Student: The target is a DUF4136 domain-containing protein: MLKGCGAVALPLMLSACSWSWFGLNSPPRAAAHSTGWLSVAPASDFVYMPARNGQVSPNRIENTAMTGIVLKTDINEAVRNGVASSLRIAGFHLTEGGKVLSGSIETFTVDDARSPAFWTLKMRYIVTDAATQKVVFSTVKTVRQKSPKFTSNTIAIEDTVRLSVDALISDPGFVKSVN

The starting minibinder is: DKHDEFIEELKKSNKAKVIFEDGTEEIVELTEEFKEDVLEIIKEPLKHPEHLKDDMENRGIPYKPEEVFVHILKDDLANLTGKPVKKVILLPAQ

Tutor: None of these binders has been made or tested, so all structures and binding effects are predictions.

Student: The first round is F34P, in the binder's helix 2, where Phe34 has no steady target contact. How would it change engagement?

Tutor: It weakens predicted engagement, leaving no reliable placement on the target. Proline lacks a backbone NH and may disrupt the helix.

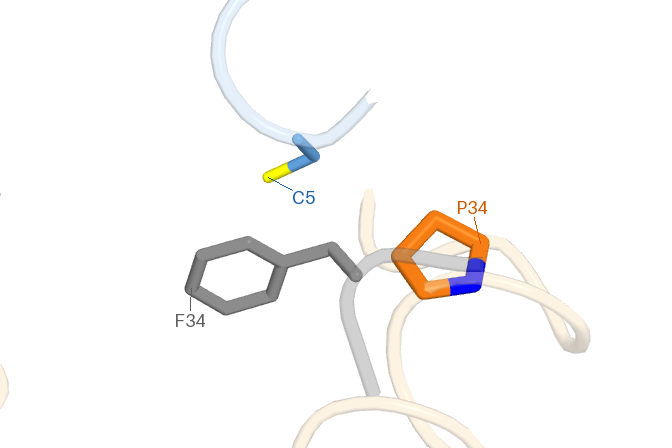
F34P is overlaid on the earlier pose near target Cys5, with the old side chain gray, the new orange and the target blue. Throughout, dashed lines are the polar contacts of just the one model drawn; the text goes by what most predictions agree on, which may be fewer bonds.

Student: Neighboring Glu33 also lacks a steady contact. How does E33A bind compared with the incumbent, our best design so far?

Tutor: More weakly in the prediction, and its docking is uncertain. The starting contacts don't explain why.

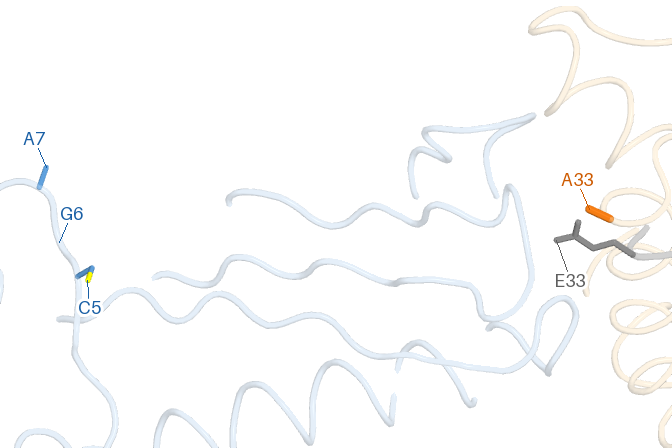
E33A is shown with target Cys5, Gly6 and Ala7.

Student: K83W replaces a binder loop lysine that grazes target Met66. Does binding drop?

Tutor: Yes, predicted binding drops, with no clear bound arrangement. So little contact is at stake that tryptophan's bulk or the lost charge may be responsible.

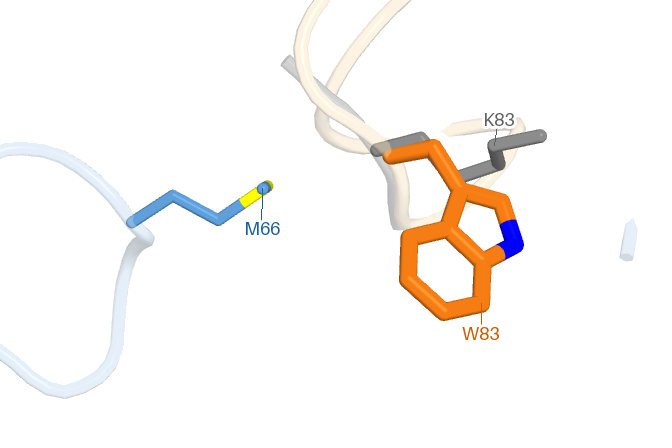
K83W is overlaid on the earlier pose beside target Met66.

Student: In binder helix 3, Asp55 rests against target Phe150 and hydrogen-bonds to target Asn153. Is D55N the better binder?

Tutor: Yes, it is predicted better and becomes the incumbent. Asn55 keeps both contacts and adds a hydrogen bond to the backbone of target Thr151, probably because its amide can donate where aspartate only accepts. Elsewhere, binder Glu57 gains a salt bridge to target Lys72, and binder Asn58 settles against target Val70.

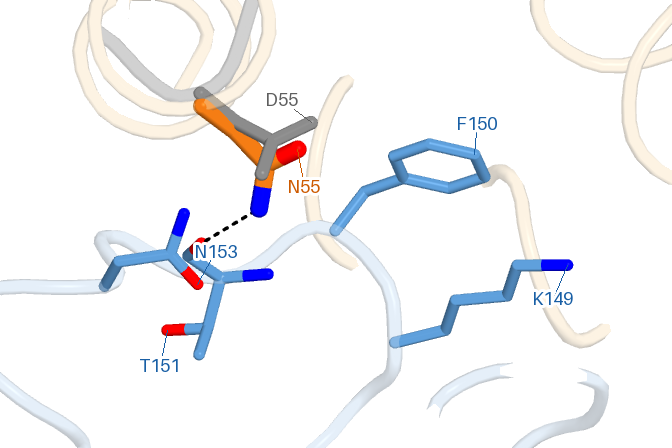
D55N is shown with target Lys149, Phe150, Thr151 and Asn153.

Student: Next door, binder Asp54 has no consistent partner on the target. What would D54Y do to engagement?

Tutor: It greatly weakens computed engagement, and no dependable complex emerges. A large aromatic ring may fit poorly beside the nearby polar target residues, and the negative charge may be missed.

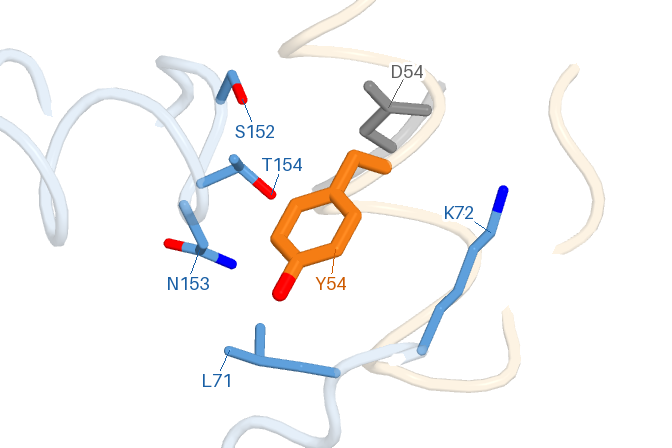
D54Y is overlaid on the earlier pose near target Lys72, Ser152, Asn153 and Thr154.

Student: Ile72, in binder helix 4, lies against target Phe150. How does I72W compare with the incumbent?

Tutor: It is predicted to bind far more weakly, with its position unresolved. Several binder side chains surround Phe150, probably leaving too little room for tryptophan.

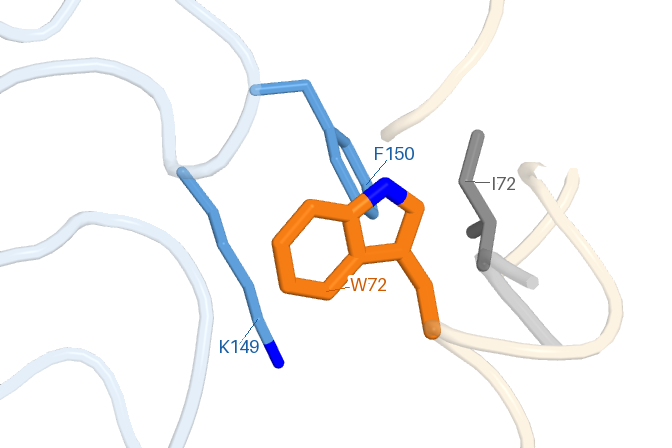
I72W is shown with target Lys149 and Phe150.

Student: I72E puts a charge at that same contact. Does binding fall?

Tutor: Yes, it is expected to fall. Glu72 still touches target Phe150, and binder Asn55 and Arg59 gain hydrogen bonds to the backbone of target Lys149. However, the losses include binder Asp75's contact with Phe150 and binder Glu44's hydrogen bond to target Thr151. Both substitutions suggest that position 72 suits a moderately sized, nonpolar side chain.

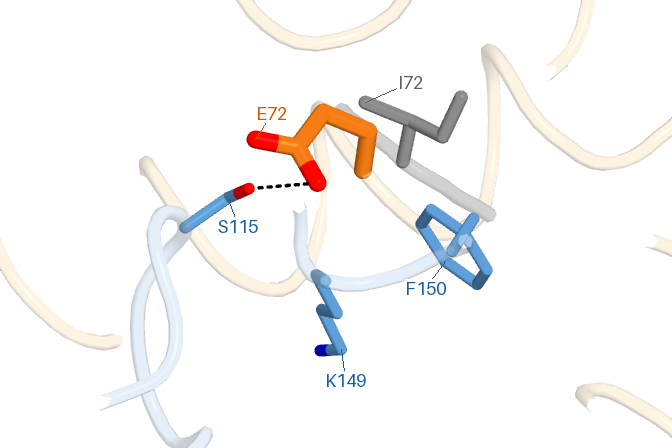
I72E is shown with target Ser115, Lys149 and Phe150, with the old binder overlaid on the new pose.

Student: His51, in binder helix 3, contacts target Thr151, Ser152 and Ile155. Is H51K an improvement?

Tutor: No, it is predicted far worse, without a trustworthy binding geometry. A compact ring may sit against this surface better than a flexible, charged chain.

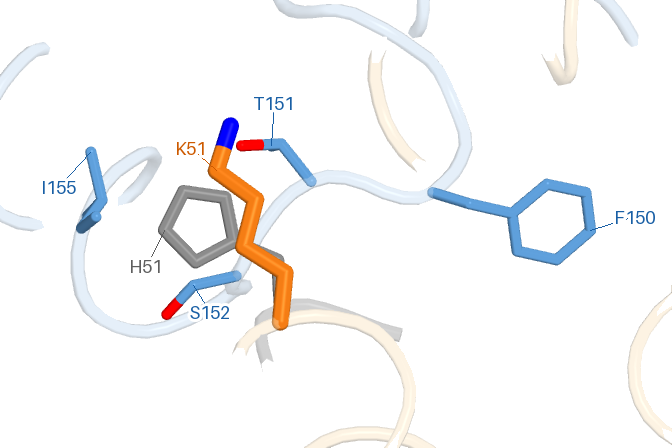
H51K is overlaid on the earlier pose near target Thr151, Ser152 and Ile155.

Student: Binder Asn55 touches target Phe150 and hydrogen-bonds to target Asn153 and the Thr151 backbone. How would N55E affect engagement?

Tutor: Predicted engagement weakens sharply, and the docking becomes unclear. Like the original aspartate, glutamate lacks the amide donor, and its extra length may also crowd the site.

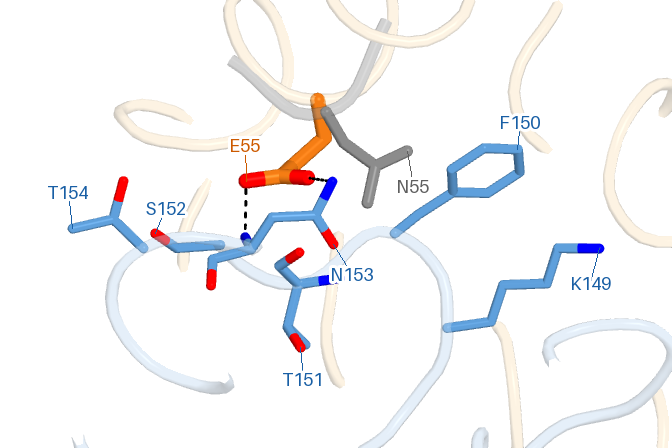
N55E is shown with target residues Lys149 through Thr154.

Student: Asn58, in binder helix 3, lies against target Ile69 and Val70. It hydrogen-bonds to target Asn153 and, through both backbone and side chain, to the Val70 backbone. How does N58L bind by comparison?

Tutor: Far more weakly, by prediction, with no settled placement. Leucine is similar in size but cannot make side-chain hydrogen bonds, which likely tie the binder to two target segments at once.

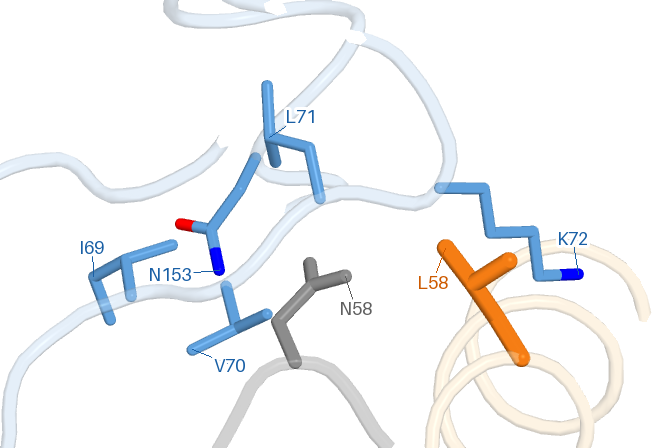
N58L is overlaid on the earlier pose near target Ile69, Val70 and Asn153.

Student: In the same helix, Arg59 leans on target Ile69 and forms a salt bridge with target Asp112. Does R59Q lower binding?

Tutor: Yes, modelled binding drops steeply, and the new contacts cannot be assigned. Shorter, neutral glutamine cannot replace the salt bridge, which is the likely cost.

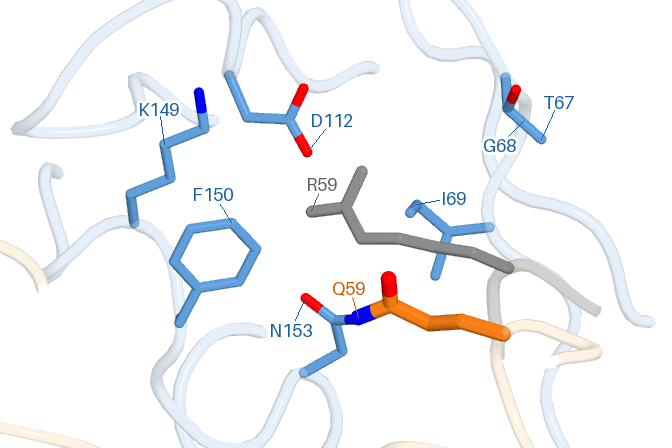
R59Q is overlaid on the earlier pose near target Thr67, Ile69 and Asp112.

Student: Glu44, in binder helix 2, contacts target Pro148 and Thr151, hydrogen-bonding to the latter. Does E44R make a better binder?

Tutor: No, it is predicted much worse and finds no convincing fit. Arginine is longer and donates hydrogen bonds where glutamate accepts them, so it probably cannot reproduce the link to Thr151.

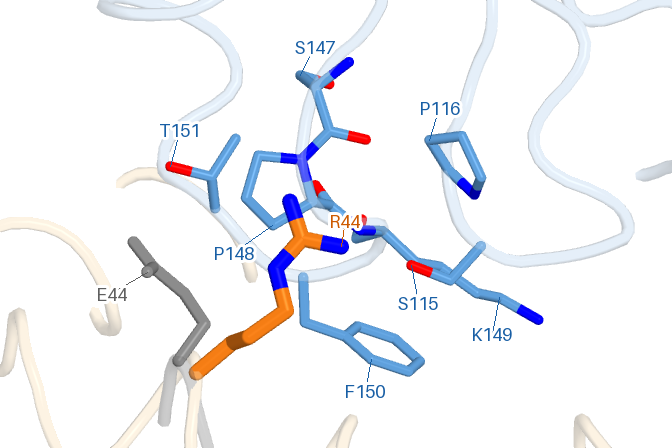
E44R is overlaid on the earlier pose near target Pro148, Lys149 and Thr151.

Student: Also in helix 2, Ile41 sits against target Ser115 and Phe150. How would I41D alter engagement?

Tutor: It strengthens predicted engagement and joins D55N in the incumbent. Asp41 contacts target Lys149 and Phe150. Binder Asn55 and Arg59 gain hydrogen bonds to the Lys149 backbone, although Asn55 loses its bond to target Asn153. A negative charge may suit the lysine's surroundings, even with no salt bridge from Asp41.

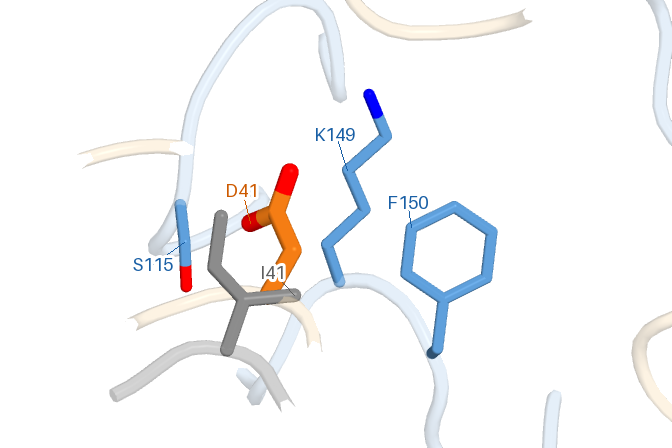
I41D is shown with target Ser115, Lys149 and Phe150.

Student: One helical turn along, binder Pro45 touches target Phe150. How does P45V compare with the new incumbent?

Tutor: It is expected to bind more weakly. Val45 keeps that contact and binder Asn55 gains one with target Thr151, but binder Glu44 loses its packing with target Pro148 and Phe150 and its hydrogen bond to Thr151. Proline may shape the backbone so that its neighbor can reach them.

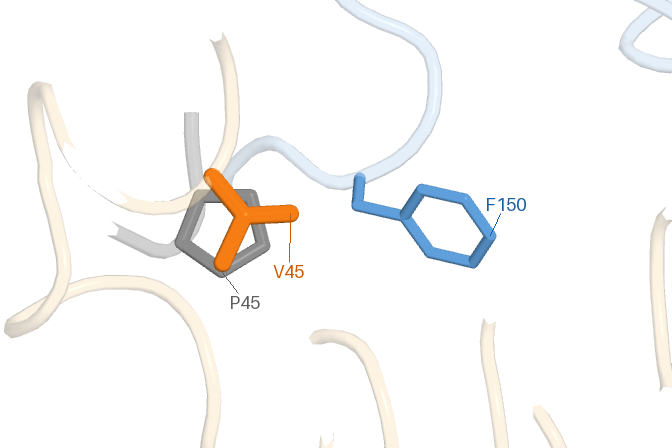
P45V is shown beside target Phe150.

Student: N58Y returns to binder Asn58, now touching target Ile69, Val70 and Asn153 with its hydrogen bonds intact. Does binding decline?

Tutor: Yes, predicted binding declines greatly, leaving the complex poorly defined. Like leucine, tyrosine probably cannot mimic the small amide's hydrogen bonds, since its hydroxyl lies much farther out.

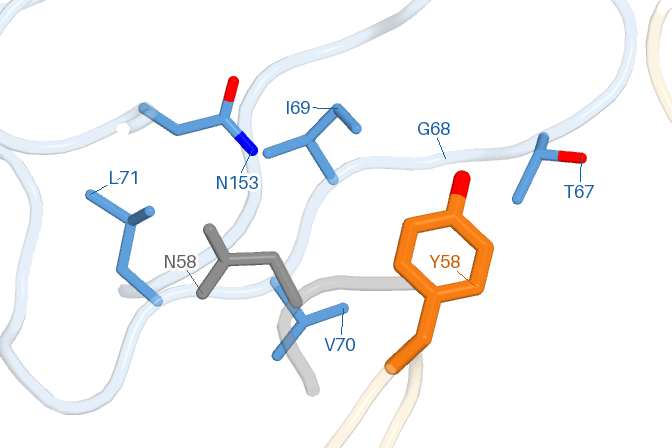
N58Y is overlaid on the earlier pose near target Ile69, Val70 and Asn153.

Student: Ala78, in binder helix 4, only brushes target Met66. Is A78K better?

Tutor: No, it is predicted worse. Lys78 merely skims target Thr67, while binder Met56 and Arg59 lose contact with target Phe150, and binder Glu57 loses its salt bridge to target Lys72. The longer side chain may shift the binder while offering little in return.

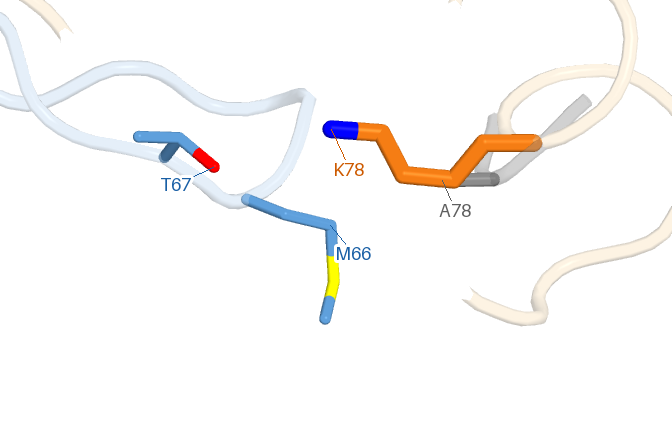
A78K is shown with target Met66 and Thr67.

Student: In helix 3, binder Asp54 now makes glancing contact with target Lys72, Ser152, Asn153 and Thr154. How would D54E change engagement?

Tutor: It greatly strengthens predicted engagement and is carried forward. Glu54 rests on target Ser152 and hydrogen-bonds to the target's Ser152 and Thr154 side chains and Asn153 and Thr154 backbones. Binder Glu57 loses its salt bridge, and binder Arg59 its links to target Lys149 and Phe150. One extra methylene apparently brings the carboxylate to donors that aspartate hardly reaches and tyrosine cannot satisfy in the same way.

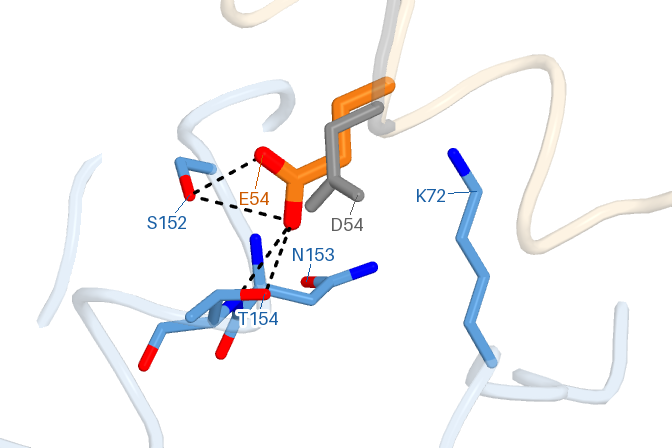
D54E is shown with target Lys72, Ser152, Asn153 and Thr154.

Student: Which design is best overall?

Tutor: The one carrying I41D+D54E+D55N, which has a confidently modelled interface and is predicted to bind far better than the start: DKHDEFIEELKKSNKAKVIFEDGTEEIVELTEEFKEDVLEDIKEPLKHPEHLKENMENRGIPYKPEEVFVHILKDDLANLTGKPVKKVILLPAQ

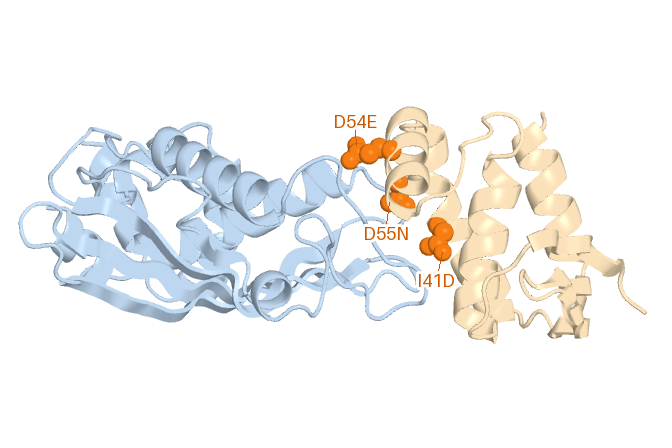
The final complex shows the target in pale blue and the binder in pale orange, with I41D+D54E+D55N as orange spheres.

Student: What does this target want from a binder?

Tutor: The predictions favor a close-fitting pocket around target Phe150, lined by binder Asp41, Pro45, Leu52, Asn55, Met56, Ile72 and Asp75. Among the residues compared, they prefer nonpolar isoleucine at 72, proline at 45 and a small acid at 41.

They also favor polar groups of just the length needed to meet target Thr151 through Thr154: glutamates at binder positions 44 and 54, and asparagines at 55 and 58, with the ring of His51 alongside. Binder Asn58 also holds the backbone of target Val70.

Complementary charges complete the interface. Binder Arg59 pairs with target Asp112, and binder Asp75 and Asp76 with target Lys149. In the final model, binder Glu33 and Asp37 pair with target Arg114, which may explain the E33A result.

The predictions argue against aromatic bulk at binder positions 54, 58, 72 and 83, positive charge at 44, 51 and 78, and proline at 34. They strongly disfavor trading the amide at 55 for glutamate, or giving up the amide at 58 or the arginine at 59.